The target is septation protein SpoVG from Phytoplasma, possibly just one domain of it: MGTFENEDSQSNLQVTNVKVNLYPNSKTRLRGKASITLNDCFVVHGIKIIEGERSLFIAMPSTKNSKGVYIDIAHPITQETRQMIEEECKKVFQEVTENNSQLEGNGPIEDDILSV

The starting binder is a nanobody of 119 residues: EVQLVESGGGLVQAGGSLRLSCAASGFTFGRSFDGWYRQAPGKQRVVVASIFTADIIDYANSVKGRFTISRDNAKNTVYLQMNSLKPEDTAVYYCARTDLDLEDLEESWGQGTQVTVSS

Predicted complex (target, then binder):
Amino acid sequence: MGTFENEDSQSNLQVTNVKVNLYPNSKTRLRGKASITLNDCFVVHGIKIIEGERSLFIAMPSTKNSKGVYIDIAHPITQETRQMIEEECKKVFQEVTENNSQLEGNGPIEDDILSV
Amino acid sequence: EVQLVESGGGLVQAGGSLRLSCAASGFTFGRSFDGWYRQAPGKQRVVVASIFTADIIDYANSVKGRFTISRDNAKNTVYLQMNSLKPEDTAVYYCARTDLDLEDLEESWGQGTQVTVSS
């Protein structure tokens, strides 16, 4: 008599890695750029980490289409996924910021878009 | 180059309402982070409200529940609905826009509109 439920949580979208490049000397609201890995198998580059008035938020990567309008090239379509991605990016941003303040780094700002 | 023009300021009695508009002209690039700021006589400019999306909106504590920021992307215009106005809301109101799709996150400012609230 088998009663075990065979649900596969691996079908859920998960952020499995985040890399953040900091922009600590930016004179604009840009604080960093993030790349995320989804389910260990898909990468999105070019996520901007932006300082709002009270908190950070993210802007997904975009490109200009043939009509001159910017459109997102990768974006969440549910609020749950958007919040998950944003929270993971913010968490790693905080961790990288804390580590970088200990290293006294003022190196060049890396702009990593459209790679691989 | 984006130019911002504020309108809708004026003189109003305490308890009254005004709606400010910030119309953008020139190149528009899509996504923006927009804000309303005010500067009372002899004071520094401070944030009133900001908007990225309908779900990412911030208000200064002094205006929560009375002011509402909104954006009409089709008209490239940002609004500030100001209700239950008080004399302490008297200030020059400025709008600002940060273009989120450009690498440099270019920021533009309007020249301001006067709001005067009489008791």
């Amino acid at each position: 008599m088998g009663t075990f439920e065979n649900e596969d949580s691996q079908s859920n979208l998960q952020v499995t890695n985040v890399k953040v490049n900091l922009y600590p000397n930016s004179k604009t609201r840009l604080r960093g750029k993030a790349s995320i890995t989804l389910n260990d198998c898909f990468v999105v580059h070019g996520i901007k980490i932006i300082e709002g008035e009270r908190s950070l938020f993210i802007a997904m990567p975009s490109t200009k289409n043939s009509k001159g309008v910017y459109i997102d090239i990768a974006h969440p379509i549910t609020q749950e996924t958007r919040q998950m991605i944003e929270e993971e990016c913010k968490k790693v941003f905080q961790e990288v910021t804390e580590n970088n303040s200990q290293l006294e780094g003022n190196g060049p700002i890396e702009d990593d878009i459209l790679s691989v | 180059e984006v130019q911002l023009v504020e309108s809708g300021g004026g003189l109003v009695q305490a308890g009254g309402s005004l709606r400010l508009s910030c119309a953008a002209s020139g190149f528009t690039f899509g996504r923006s982070f927009d804000g309303w700021y005010r500067q009372a006589p002899g004071k520094q400019r401070v944030v009133v409200a900001s908007i990225f999306t309908a779900d990412i909106i911030d208000y200064a504590n002094s205006v929560k529940g009375r002011f509402t920021i909104s954006r009409d992307n089709a008209k490239n215009t940002v609004y500030l609905q100001m209700n239950s106005l008080k004399p302490e809301d008297t200030a020059v109101y400025y709008c600002a826009r940060t273009d989120l799709d450009l690498e440099d996150l270019e920021e533009s400012w309007g020249q301001g509109t006067q709001v005067t609230v009489s008791s």

The site has a hydrophobic patch around target Ile50 and Phe57, bordered by charged residues including Arg29, Lys33, Lys48, Glu53, Arg54 and Asp72. Binder Phe33, Phe52, Ile56 and Leu100 gather around Phe57, while binder Arg31 pairs with Asp72 and framework Tyr37 hydrogen bonds to Arg29 and Glu53. Residues are numbered sequentially along each chain, without an antibody numbering scheme.

Every structure and binding outcome here is computed rather than measured. Each trial mutates the best design so far, called the template, and is compared with it.

Trial 1 makes E103D, which is predicted to be tolerated. Binder Glu103 forms a salt bridge with target Lys33, and the shorter aspartate pairs with both Lys33 and Lys48. The extra pairing brings no clear benefit, so the template stays as it is.

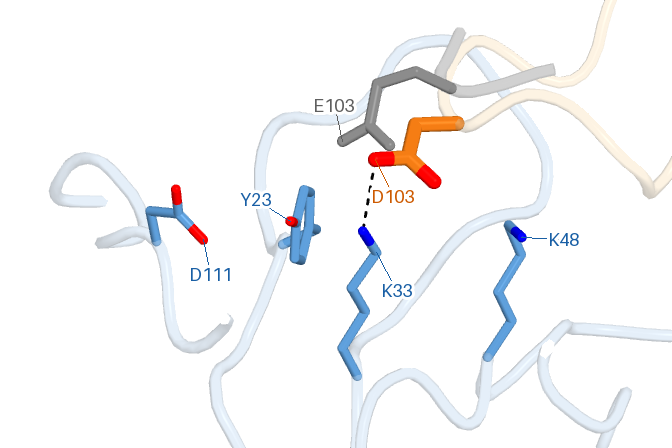
E103D, with the old side chain in gray, the new one in orange, and target Tyr23, Lys33, Lys48 and Asp111 in blue. The close-ups each come from a single predicted structure, whose polar contacts are dashed; the text goes by what most predictions agree on, which may be fewer bonds.

With F29L in trial 2, the modelled interaction is about the same. Binder Phe29 rests against target Tyr70. Leucine instead lies against Gly68 and Val69, and its backbone hydrogen bonds to that of Tyr70. One set of contacts seems to substitute for the other, and the mutation is not kept.

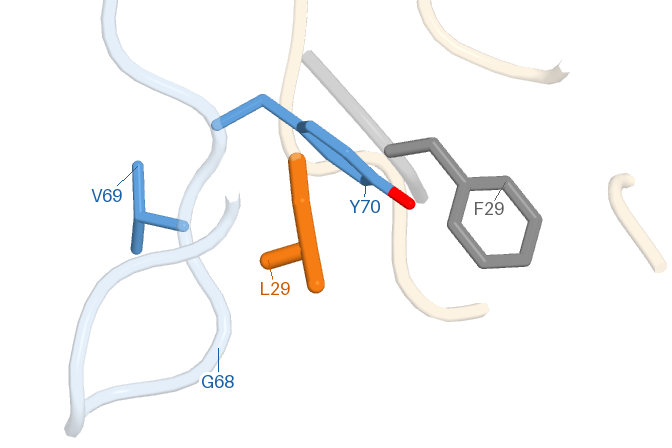
F29L beside target Gly68, Val69 and Tyr70.

Trial 3, E103G, is predicted to be tolerated. Removing the binder's side chain removes the salt bridge to target Lys33 and leaves no lasting contact at this position. That bridge apparently contributes little in the starting design, which remains the template.

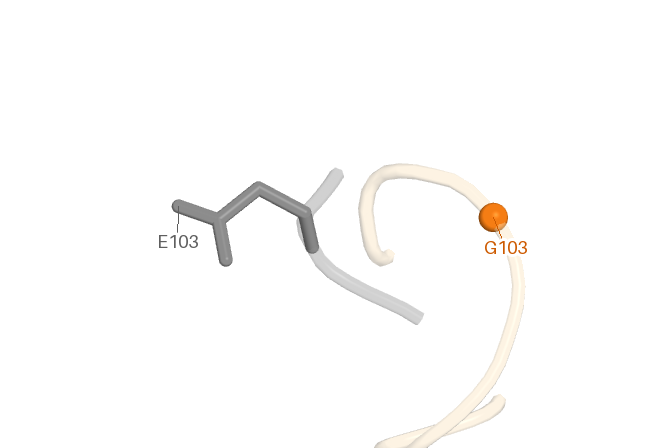
E103G, with the old binder laid onto the new pose and no target residue close enough to draw.

Trial 4 combines T53R + L100I, and the modelled interaction gets stronger. Binder Thr53 has no consistent partner, whereas arginine reaches target Arg82 and lies against it despite their shared positive charge. Binder Ile100 keeps the leucine's contacts with target Ile50 and Phe57 and its backbone hydrogen bond to Lys48. The gain could come from the arginine's reach, the isoleucine's shape or both. The two mutations enter the template together.

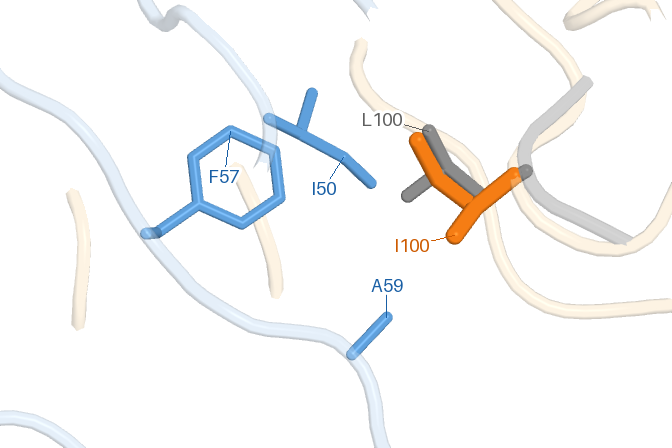
L100I with target Ile50, Phe57 and Ala59.

In trial 5, I56V makes no real difference to the prediction. The binder's valine is one carbon smaller than isoleucine but still touches target Phe57, suggesting some latitude in size here. Binder Leu105 loses contact with target Lys48, and the template keeps Ile56.

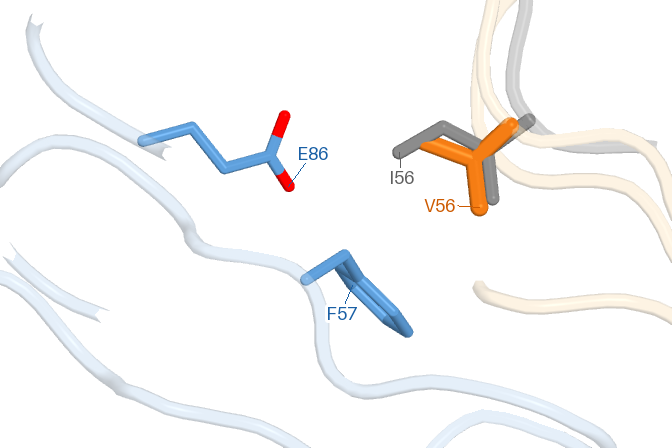
I56V near target Phe57 and Glu86.

F29L + F52N, in trial 6, is predicted to be severely damaging. Binder residue 29 loses the backbone hydrogen bond it makes to target Tyr70 in this template. Asn52 still touches target Phe57, but binder Ile56 no longer does, and binder Arg31 loses its bond to the target's Met60 backbone. Both mutations are dropped. Since F29L was tolerated on the earlier template, suspicion falls on replacing an aromatic ring with a small polar group at the hydrophobic patch, though F52N is not tested alone.

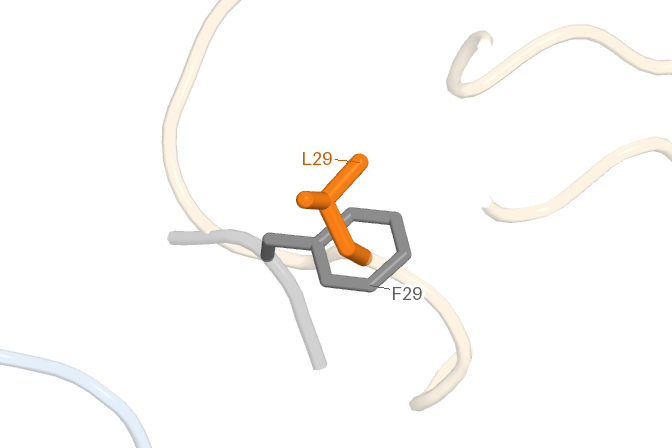
F29L, with the old binder laid onto the new pose and no target residue within drawing distance.

Trial 7 introduces T98D, and the modelled interaction gets much weaker. Binder Thr98 only grazes target Arg29, while aspartate forms a salt bridge with it. Meanwhile, binder Leu105 comes away from target Arg29 and Leu30, and binder Arg53 from target Arg82. The bridge may not repay the cost of stripping water from a carboxylate near hydrophobic residues. The mutation is discarded.

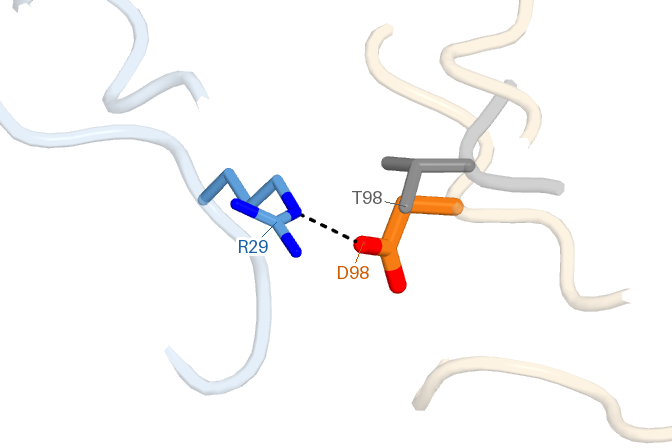
T98D next to target Arg29.

T28Y is predicted to be tolerated in trial 8. Whether threonine or tyrosine, binder residue 28 only brushes target Gly68. The larger ring finds no new partner at this edge of the interface, and the template is unchanged.

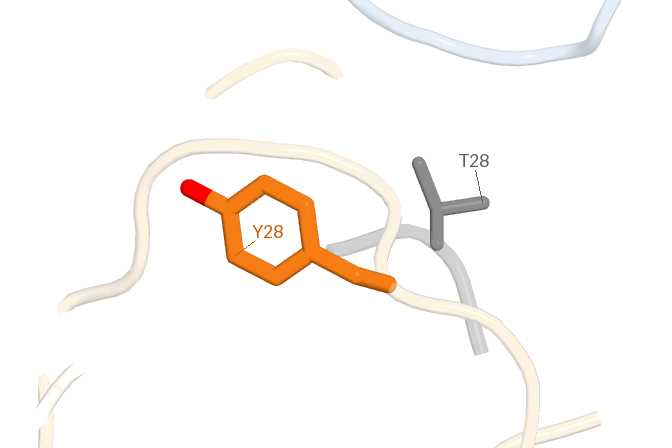
T28Y, with the old binder superposed on the new pose and no target residue near enough to show.

Trial 9 pairs D101F + D104S, and the modelled interaction weakens. Binder Asp101 hydrogen bonds to target Ser62 and rests on Tyr70. Phenylalanine touches both, but its ring cannot make that bond. Hydrogen bonds from binder Arg31 to target Met60 and from binder Ile100 to target Lys48 also go. Binder residue 104 hardly meets target Thr28 in either form, making D101F the likelier cause, though the pair cannot settle it. Neither is kept.

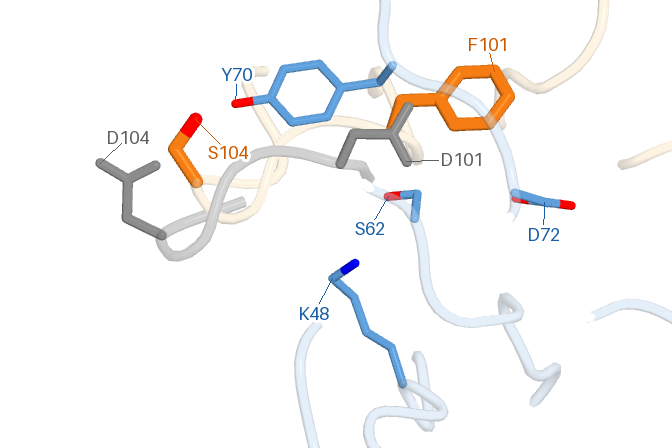
D101F + D104S with target Lys48, Ser62, Tyr70 and Asp72.

In trial 10, T98W is predicted to be advantageous. Where the binder's threonine scarcely reaches target Arg29, tryptophan spreads across Thr28, Arg29, Leu30 and Ile50. It takes over the Arg29 and Leu30 contacts from binder Leu105, while binder Glu103 gains contact with target Leu30 and a backbone hydrogen bond to Thr28. The broad ring plausibly fills the space between this target loop and the hydrophobic patch. Trp98 joins the template.

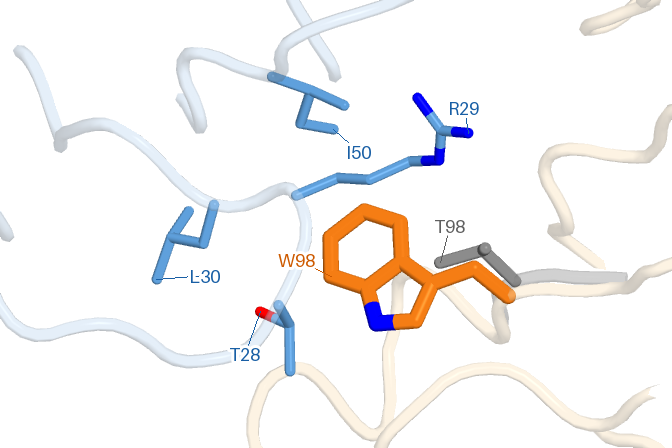
T98W with target Thr28, Arg29, Leu30 and Ile50.

Trial 11 makes D58Q + E103D, and the modelled interaction becomes far weaker. Binder Asp58 lies against target Arg54, whereas glutamine hydrogen bonds to the backbone of Glu53 and Arg54. Binder Asp103 keeps all the glutamate's partners. Elsewhere, binder Phe29 and Phe33 lose touch with target Gly68 and Glu53, respectively. Removing a negative charge beside Arg54 may contribute, but this trial cannot separate the mutations. Both are set aside.

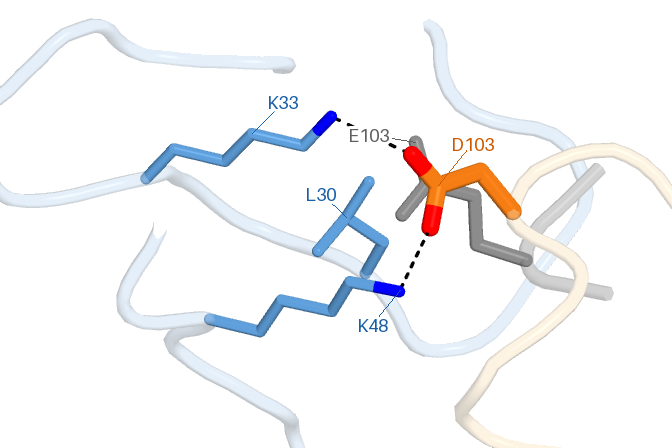
E103D near target Leu30, Lys33 and Lys48.

Trial 12 takes E103D alone, which is predicted to be damaging and is not kept. The binder's aspartate retains the salt bridges to target Lys33 and Lys48 and the contacts with Thr28 and Leu30, so the contacts do not explain the loss. The same mutation was tolerated in trial 1, a reminder that a result belongs to its template. The loss is milder than in trial 11, suggesting that D58Q adds harm there.

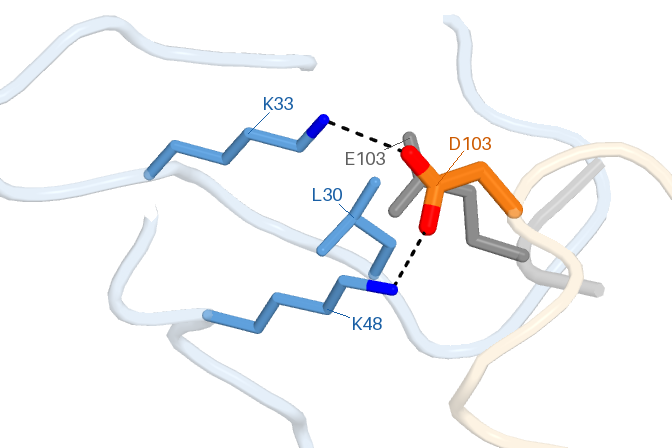
E103D with target Leu30, Lys33 and Lys48.

With F29T + R53E in trial 13, the modelled interaction gets weaker. Binder Thr29 keeps the backbone hydrogen bond to target Tyr70 and touches that residue instead of Gly68. Binder Glu53 might seem a natural partner for target Arg82, yet it makes no stable contact where arginine did. Reach may matter more than charge here, although either mutation could be responsible. The template takes neither.

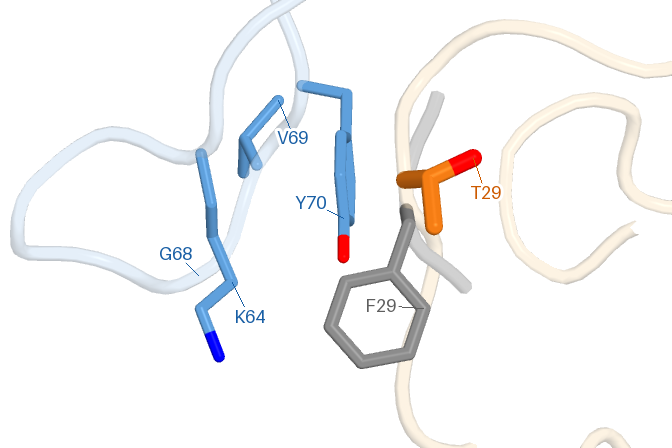
F29T beside target Lys64, Gly68, Val69 and Tyr70.

Trial 14, D101W, is predicted to be highly damaging. The binder's tryptophan touches target Ser62, Thr63 and Tyr70 but gives up the aspartate's hydrogen bond to Ser62. As in trial 9, binder Arg31 also loses its bond to the target's Met60 backbone. Bulky rings at this position appear to disturb a shared polar network, and Asp101 stays.

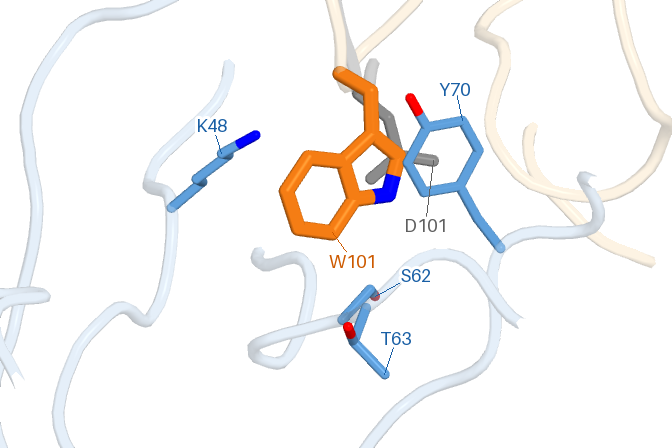
D101W with target Lys48, Ser62, Thr63 and Tyr70.

W98E in trial 15 sharply weakens the modelled interaction. The binder's glutamate forms a salt bridge with target Arg29 and hydrogen bonds to its backbone, but lacks the tryptophan's contacts with Leu30 and Ile50. Together with T98D, this suggests that covering nonpolar surface matters more here than matching the arginine's charge. Trp98 is retained.

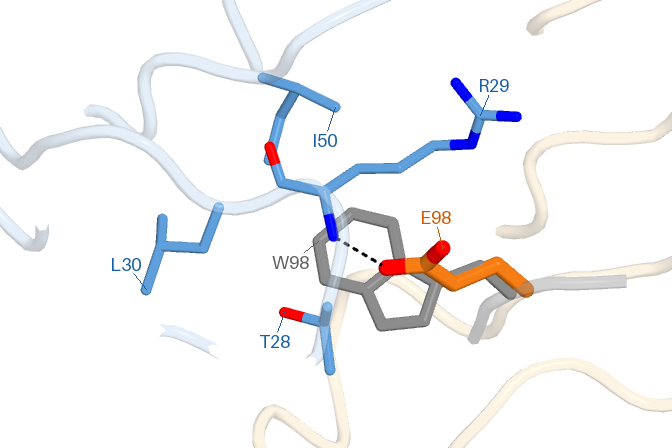
W98E with target Thr28, Arg29, Leu30 and Ile50.

Trial 16 makes L105V, which is predicted to be advantageous. Both side chains only skim target Thr28. Elsewhere, binder Glu103 settles against target Lys48, while binder Ile100 loses its backbone hydrogen bond to that lysine. These contacts offer no clear explanation, though a smaller residue may fit better now that Trp98 covers the leucine's former partners. Val105 is carried forward.

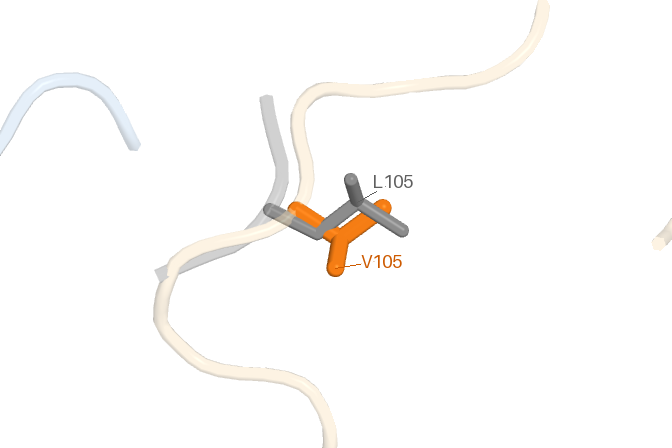
L105V, with no target residue close enough to draw.

In trial 17, R31W makes the modelled interaction much weaker. Binder Arg31 forms a salt bridge with target Asp72 and hydrogen bonds to Ser62 and the Met60 backbone. Tryptophan exchanges all of this for contact with Tyr70. Binder Asp101 also loses its bond to target Ser62, and binder Trp98 leaves target Leu30 and Ile50. New salt bridges elsewhere do not compensate. Arg31 seems to help position the wider interface, and it stays.

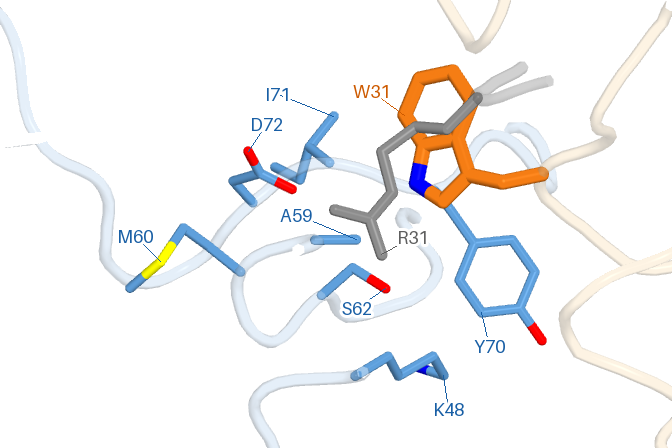
R31W among target residues including Met60, Ser62, Tyr70 and Asp72.

D58W is predicted to be damaging in trial 18. The binder's aspartate touches target Arg54, and tryptophan extends that contact to Glu53. However, binder Tyr59 and Asn61 both lose their hydrogen bonds to Arg54. A small acidic residue may hold the arginine in place better, which would also fit trial 11. The template keeps Asp58.

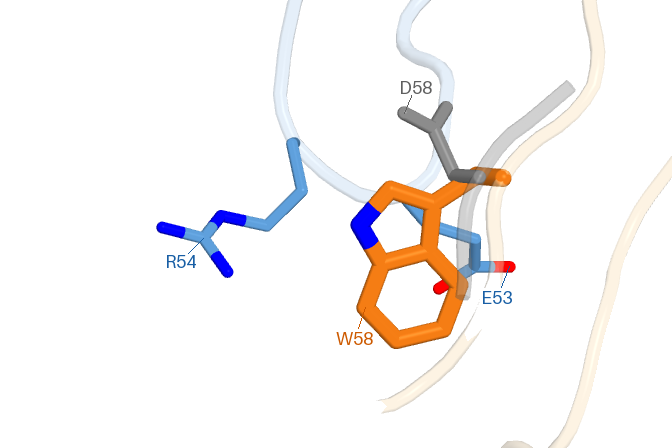
D58W beside target Glu53 and Arg54.

Trial 19 introduces D55L, leaving the modelled interaction essentially unchanged. Binder Asp55 is at the fringe of target Gln79 and Arg82, while leucine rests against Arg82. Binder Arg53 gains a salt bridge with target Asp72, and binder Ser50 meets target Glu53. The rearrangement yields no clear advantage and is not adopted.

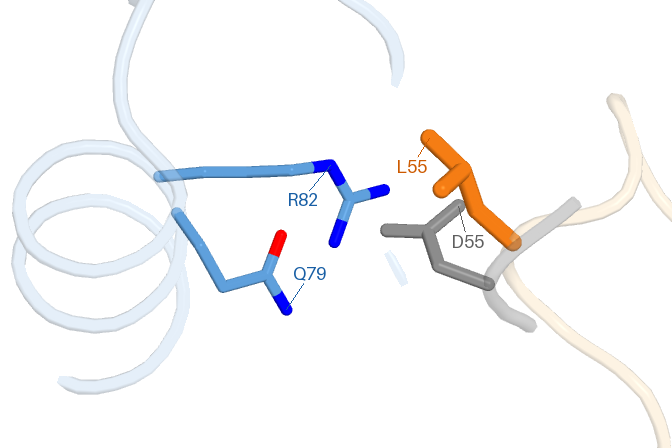
D55L near target Gln79 and Arg82.

The best design overall carries T53R + T98W + L100I + L105V: EVQLVESGGGLVQAGGSLRLSCAASGFTFGRSFDGWYRQAPGKQRVVVASIFRADIIDYANSVKGRFTISRDNAKNTVYLQMNSLKPEDTAVYYCARWDIDLEDVEESWGQGTQVTVSS

Its modelled interaction is far stronger than that of the starting nanobody, and its interface is predicted with confidence.

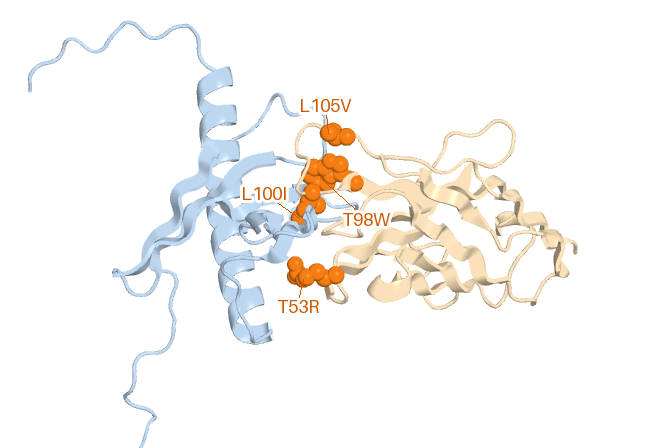
The whole final complex, with the target in pale blue, the binder in pale orange and the side chains that differ from the start as orange spheres.

Against this target, the predictions favor a binder that covers the hydrophobic surface broadly. Tryptophan at binder position 98 spans the target's Thr28 to Leu30 loop and Ile50, with binder Ile100 also on Ile50. Binder Phe33, Phe52 and Ile56 surround target Phe57, and valine serves about as well at 56. Arginine at binder position 53 is favored in combination with Ile100, and valine is preferred to leucine at 105 with Trp98 in place.

Around that core, the predictions favor specific polar side chains: binder Arg31 for target Met60, Ser62 and Asp72, binder Asp101 for target Ser62, and binder Asp58 beside target Arg54. In the Trp98 template, glutamate is preferred to aspartate at binder position 103, facing target Lys33 and Lys48. Binder positions 28, 29 and 55 accept the single mutations tried without benefiting from them.

The changes to avoid are acidic residues at binder position 98, bulky aromatics at 31, 58 or 101, and probably a small polar residue at 52. A new salt bridge alone is a poor guide on this surface, where the predictions favor adding nonpolar coverage while preserving the hydrogen bonds around binder Arg31 and target Arg54.